# Shaping a minibinder for a hemerythrin-like protein

The starting design is a 64-residue helical minibinder that rests mainly on its first two helices against a hemerythrin-like domain-containing protein from Rhodospirillales. No binder here has been made or tested; all structures and binding effects are predictions.

Target: MPMASPQTLSTGVRDIDRGTEGLCYVMGRLFEPGVECRRQLNGHCDRTACTRLAALTKFMDRTFRQQESLMAEAAYPHEDHHRREHWRIIEQLRHMRDANVCADLDRQVVREVVAQWVSEHIPECDRRLGNWALTRRVRDPGR

Starting binder: DWRKLAEIFLDQVDDEEEAAELLENLLTEEELEELLRGNRARGSDSWADRVLERAIRKKIAAAQ

Predicted starting complex, target first:
Amino acid sequence: MPMASPQTLSTGVRDIDRGTEGLCYVMGRLFEPGVECRRQLNGHCDRTACTRLAALTKFMDRTFRQQESLMAEAAYPHEDHHRREHWRIIEQLRHMRDANVCADLDRQVVREVVAQWVSEHIPECDRRLGNWALTRRVRDPGR
Amino acid sequence: DWRKLAEIFLDQVDDEEEAAELLENLLTEEELEELLRGNRARGSDSWADRVLERAIRKKIAAAQ
């Protein structure tokens, strides 16, 4: 899935797809050569709370809360499993922060974790939720 | 491409500090300044100006 784009990952549910689009752009920006962390380069980073890693984690957590709201409104039968997958990646990111992982110096580690999760989660979990929501008509799919 | 990312954050993130943090970490100072100039020239939303100004201040502080 290294070639995935927001359009190829679409579920047809705008609230899900907006979050996916944002995540793809964040990943591209964080891991694109030439977008380096000036704090790390200038020695102004103590590596104890990587702000780039925190920003990624906050964006993902916000996206997950929107999906969880949709699951509750649609009475999605697989909500517990989907929430557990969200917990898994957020916990992984938090563990990396606690281990002082730097999203710039250790970018390959961070990229691998997030990219693998995206490749597993979106086709399996997010599409199922999207299909369920469209069938239940809880939200207008074309708003 | 970076303009699209800024658009997403300014549209979808409702907390000024969080939005500024995201933009500061993901865009360069030159990109942020270009966005601010364009936003001011259009006479656009003061919320976006505040976020961009905050992100630029964060960028300057990080360089010092």
């Amino acid at each position: 899935m290294p070639m995935a784009s927001p359009q190829t990952l679409s579920t047809g549910v705008r609230d899900i797809d907006r979050g996916t689009e944002g995540l793809c752009y964040v990943m591209g920006r964080l891991f694109e050569p030439g977008v380096e962390c000036r704090r790390q380069l200038n020695g102004h980073c103590d590596r104890t709370a990587c702000t780039r890693l925190a920003a990624l984690t906050k964006f993902m957590d916000r996206t997950f809360r929107q999906q969880e709201s949709l699951m509750a409104e649609a009475a999605y039968p697989h909500e517990d499993h989907h929430r557990r997958e969200h917990w898994r990646i957020i916990e992984q990111l938090r563990h990396m922060r606690d281990a002082n992982v730097c999203a710039d110096l250790d970018r390959q580690v961070v990229r691998e974790v997030v990219a693998q999760w995206v490749s597993e989660h979106i086709p399996e979990c997010d599409r199922r939720l999207g299909n369920w929501a469209l069938t239940r008509r809880v939200r207008d799919p074309g708003r | 491409d970076w303009r699209k990312l800024a658009e997403i954050f300014l549209d979808q993130v409702d907390d000024e500090e969080e939005a500024a943090e995201l933009l500061e970490n993901l865009l360069t100072e030159e990109e942020l300044e270009e966005l601010l100039r364009g936003n001011r020239a259009r006479g656009s939303d003061s919320w976006a100006d505040r976020v961009l100004e905050r992100a630029i201040r964060k960028k300057i502080a990080a360089a010092q």

Binder L5, I8, F9, L22 and L26 cover a patch around target Y25, V26, L30, A55 and F59, while nearby glutamates pair with positive target side chains. Each candidate is built on and compared with the template, the best design so far. Residues belong to the binder unless marked as the target's.

## The rim and the binder's ends

Problem: E21 forms a salt bridge with target K58, A62 contacts target R39 and H44, and A63 grazes target N42 and H44. How would binding shift with E21W, A62Q and A63Q?

Solution: It would probably not shift. W21 lies against target A54, A55 and K58, while both glutamines make little contact. The new packing may offset the lost interactions.

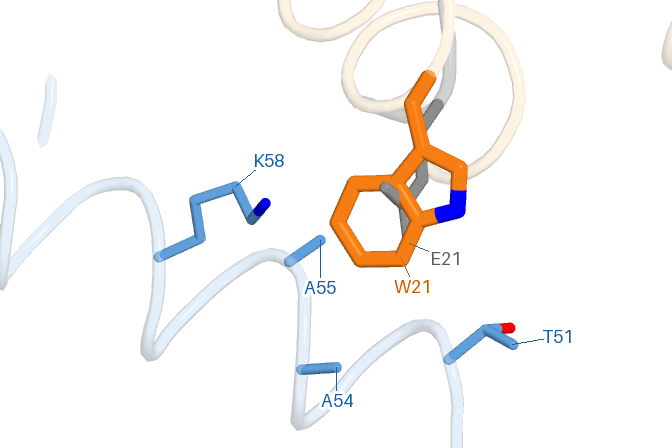
E21W beside target A54, A55 and K58, with the old side chain gray, the new one orange and target residues blue. Dashes in these pictures mark polar contacts in a single prediction; a bond that most other predictions lack is treated as absent in the text.

Problem: E24 pairs with target R39. Is my colleague right to expect E24L to bind more poorly than the template?

Solution: Yes, predicted binding weakens. The candidate has no reliable modelled placement, so losing the charge pair is only a plausible cause.

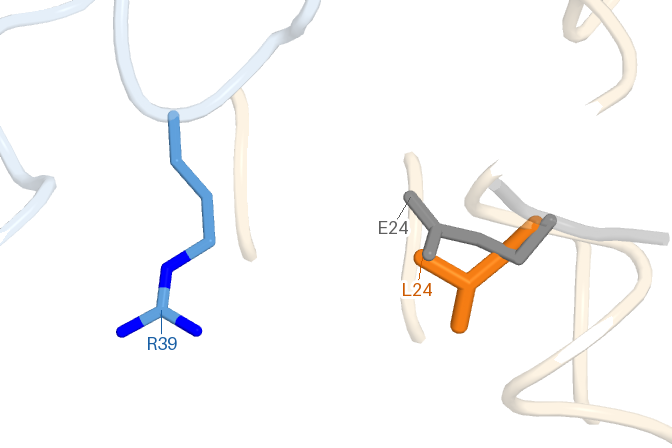
E24L beside target R39.

Problem: Suppose D1S replaces an aspartate that just brushes target Y25. What happens to binding?

Solution: It likely improves, and this candidate becomes the template. S1 is equally peripheral, and N25 loses contact with target R52, so the contacts do not explain the gain.

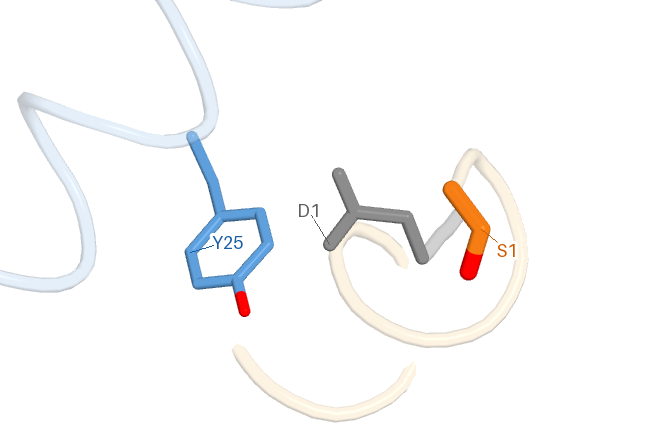
D1S beside target Y25.

## The central patch and its neighbours

Problem: F9 rests against target V26 and F59, E18 pairs with target R62, and L22 meets target A55. Do F9V, E18D and L22I leave binding increased, decreased or unchanged?

Solution: Greatly increased, by prediction, and all three join the template. V9 keeps target F59, D18 bridges to target K58 and R62, and I22 fits against target A55, K58 and F59. Better packing and charge pairing may both contribute, but no mutation can be credited alone.

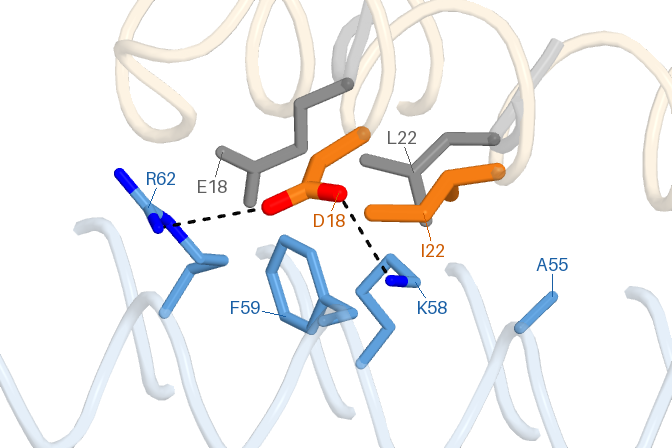
L22I and E18D among target A55, K58, F59 and R62.

Problem: L5 sits against target Y25, V26 and R29. How should L5M rank against the template?

Solution: About level in predicted binding, so L5 stays. Methionine touches the same residues, suggesting that either hydrophobic side chain can fill this space.

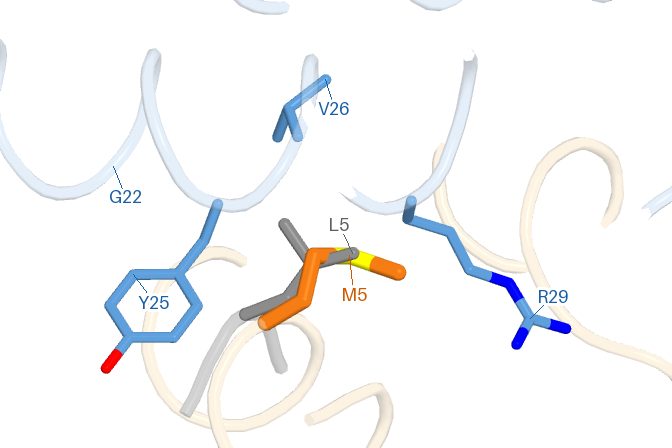
L5M beside target Y25, V26 and R29.

Problem: L5 holds those same contacts, Q12 meets target R18 and Q66, and L27 grazes target R29. How would binding shift with L5A, Q12K and L27W?

Solution: It would likely weaken. K12 adds hydrogen bonds to target D15 and Q66, and W27 leans on target R29. However, A5 reaches only target Y25, and L26 loses target V26. Thinner hydrophobic packing may outweigh the additions.

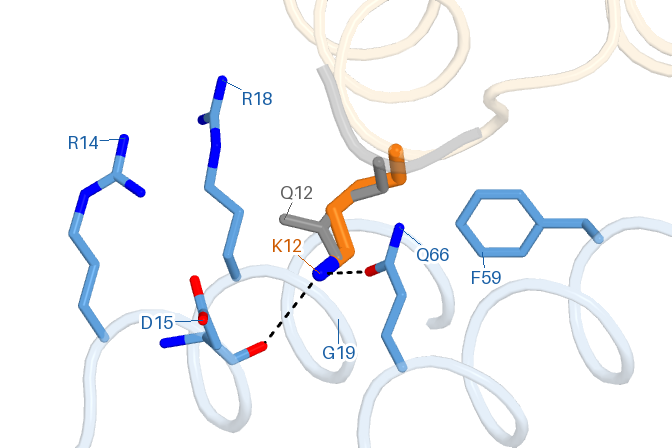
Q12K near target D15, R18 and Q66.

Problem: L26 nestles against target V26 and L30 and has a backbone hydrogen bond with target R29. Does L26M bind more poorly, as my colleague thinks?

Solution: No, predicted binding is comparable, and L26 stays. Methionine keeps these contacts and also reaches target A55, apparently serving the same nonpolar role.

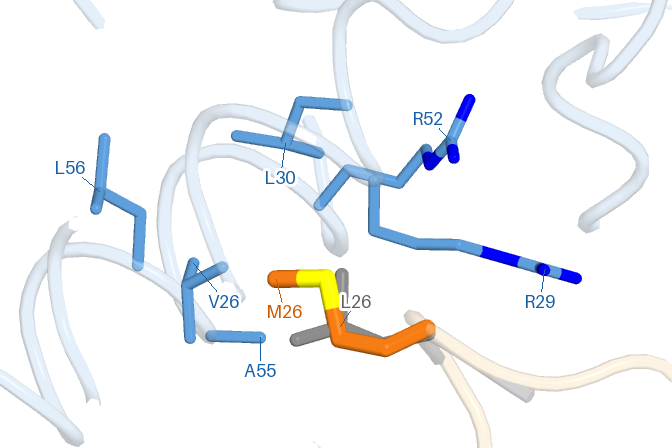
L26M among target V26, R29, L30 and A55.

Problem: K4 lies on target Y25 near the like-charged target R18, I22 meets target A55, K58 and F59, and T28 skims target R29. Suppose K4E, I22K and T28N are introduced: what happens?

Solution: Predicted binding falls sharply, with no dependable pose. Lysine at a hydrophobic contact beside the positive target K58 is a reasonable suspect, though its effect is not isolated.

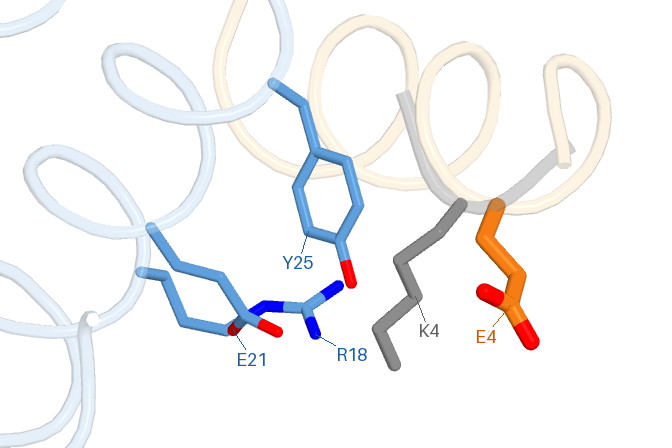
K4E, overlaid on the template's pose, near target R18, E21 and Y25.

Problem: L26Q changes the leucine lying against target V26 and L30. Is binding increased, decreased or unchanged?

Solution: Greatly decreased in the prediction. Q26 stays in touch with target R29 but loses both hydrophobic partners. Since methionine is tolerated here, glutamine's polarity is a likelier cause than its length.

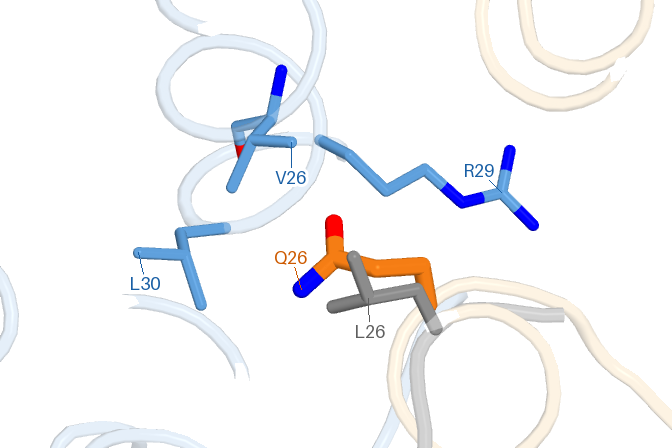
L26Q beside target V26, R29 and L30.

## The charged border

Problem: D11 pairs with target R14 and R18, Q12 contacts target R18 and Q66, and D18 pairs with target K58 and R62. Where should a candidate with D11Y, Q12D and D18W rank?

Solution: Far below the template in predicted binding. No trustworthy placement emerges. Trading salt-bridging aspartates for bulky rings may spoil both charge matching and fit, and Q12D could also contribute.

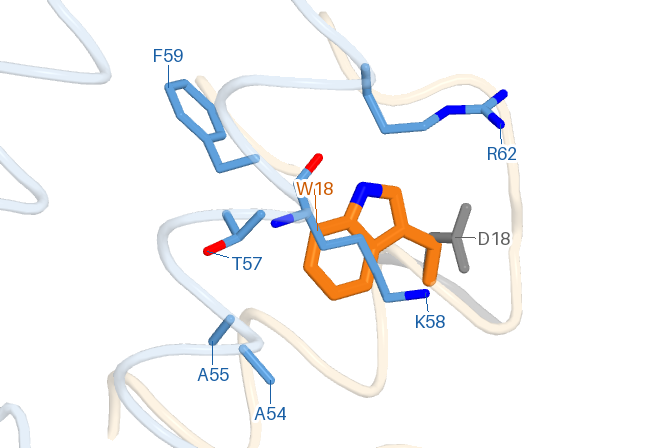
D18W, overlaid on the template's pose, near target K58, F59 and R62.

Problem: E31 forms a salt bridge with target R29. How would binding shift with E31Y?

Solution: It would likely weaken. Tyrosine scarcely reaches the arginine, and its neutral ring presumably cannot replace the attraction between opposite charges.

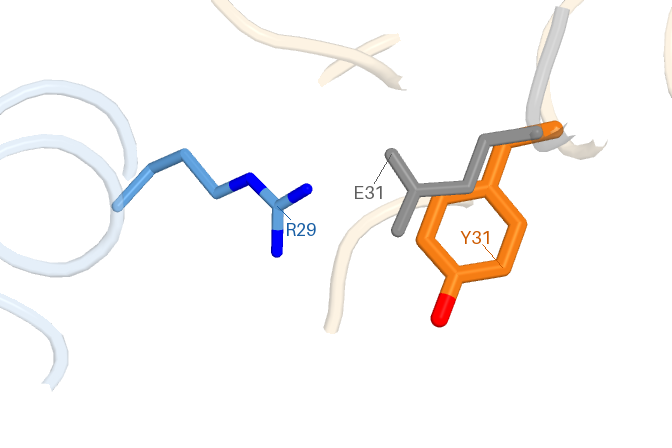
E31Y beside target R29.

## Along the first helix and nearby

Problem: I8 contacts target R18, E21, G22, Y25 and F59. My colleague expects I8T to bind more poorly; do you agree?

Solution: No, modelled binding is comparable, and I8 stays. Threonine retains only target G22 and F59, while Q12 gains a hydrogen bond to the backbone of target R18, which may compensate.

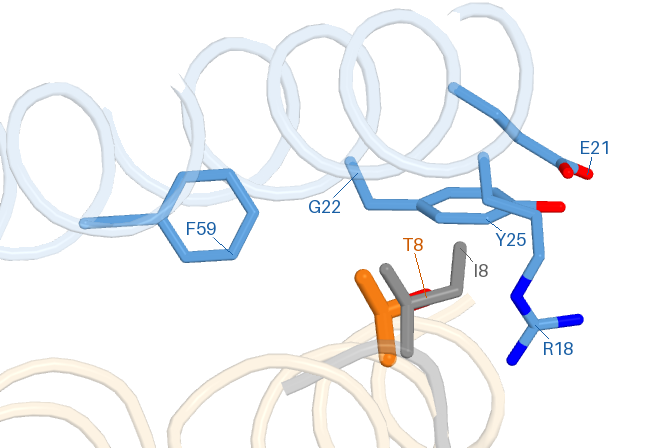
I8T among target R18, E21, G22, Y25 and F59.

Problem: D11 pairs with target R14 and R18, V13 touches target F59 and R62, and N25 meets target T51 and A55. Suppose D11G, V13L and N25Q arrive together: what happens?

Solution: Binding probably weakens. Q25 preserves its predecessor's contacts, but G11 makes no lasting contact and L13 loses target F59. Reduced packing or glycine's tendency to loosen helices could be responsible.

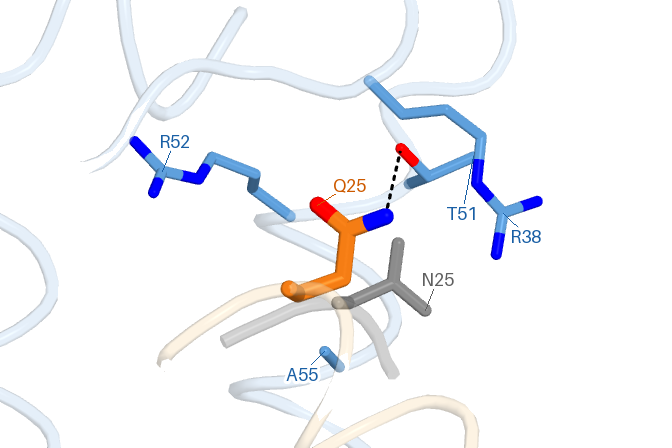
N25Q near target R38, T51, R52 and A55.

Problem: E7 forms a salt bridge with target R18. Does E7Q leave binding increased, decreased or unchanged?

Solution: Essentially unchanged, by prediction, and E7 stays. Glutamine has no persistent target partner. The bridge may be dispensable because D11 also pairs with that arginine.

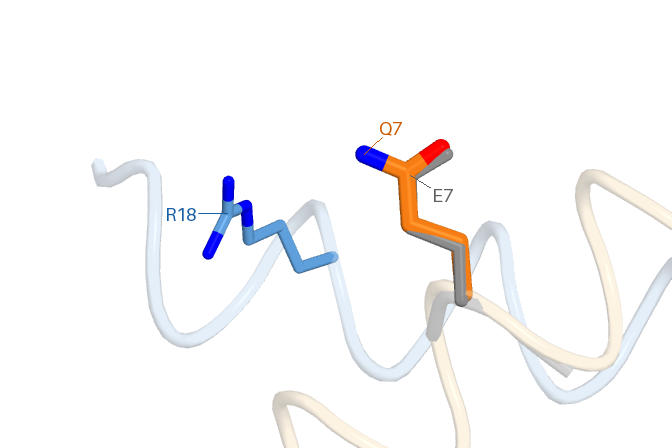
E7Q beside target R18.

Problem: D11Q removes the charge that pairs with target R14 and R18. How should this candidate rank?

Solution: Level with the template in computed binding, so D11 stays. Q11 rests against target R18, and Q12 gains a hydrogen bond to target Q66, perhaps balancing the lost salt bridges.

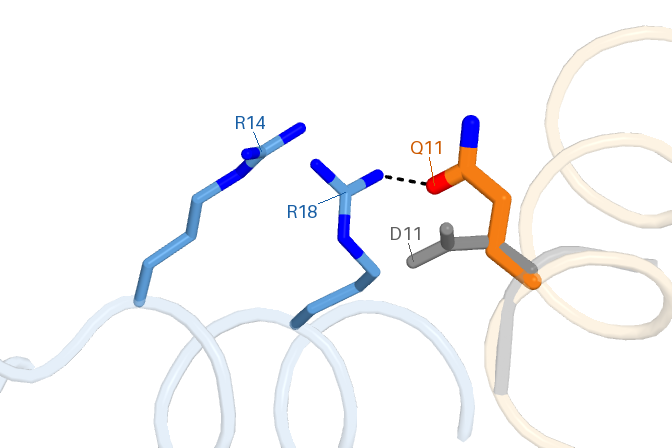
D11Q beside target R14 and R18.

Problem: Q12 leans on target R18 and has a backbone hydrogen bond with target Q66. How would binding shift with Q12I?

Solution: It would probably strengthen, and the mutation joins the template. Isoleucine keeps both interactions and adds target F59, plausibly extending the hydrophobic cover over that ring.

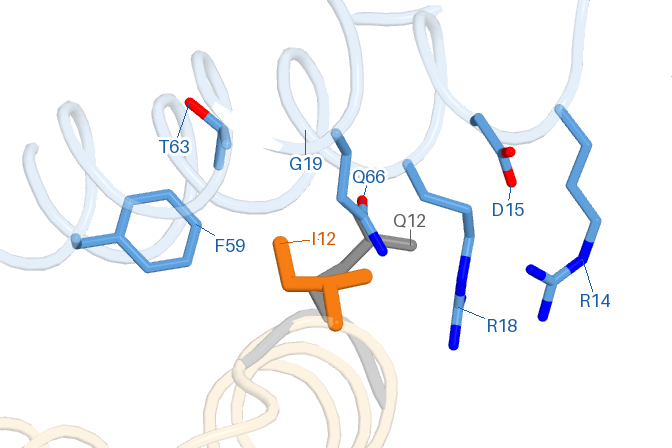
Q12I among target R18, F59, T63 and Q66.

## The whole interface

The best design carries D1S, F9V, Q12I, E18D and L22I, and is predicted to bind far better than the start, with a confidently modelled interface.

Final binder: SWRKLAEIVLDIVDDEEDAAEILENLLTEEELEELLRGNRARGSDSWADRVLERAIRKKIAAAQ

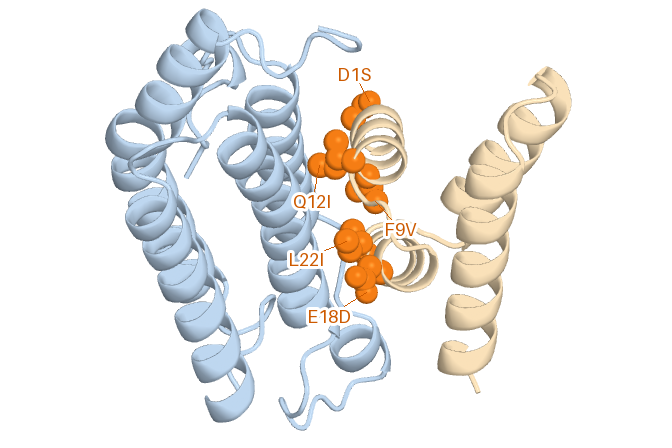
The final complex, with the target pale blue, the binder pale orange and side chains that differ from the start as orange spheres.

The predictions favor a hydrophobic centre bordered by acidic side chains. Branched nonpolar residues at binder positions 9, 12 and 22 gather around target F59. Leucine or methionine suits position 5, against target Y25 and V26, and position 26, against target V26 and L30. At the border, the favored design has D18 pairing with target K58 and R62, E31 with target R29, and E24 with target R38 (target R39 at the start). Positions 7 and 11 each tolerate glutamine, and position 8 accepts threonine.

The predictions most directly discourage a polar amide at position 26 and trading the acids at 24 and 31 for leucine and tyrosine, respectively. Alanine at 5, glycine at 11, aromatic rings at 11 and 18, and lysine at 22 also look risky, although each appears only alongside other mutations.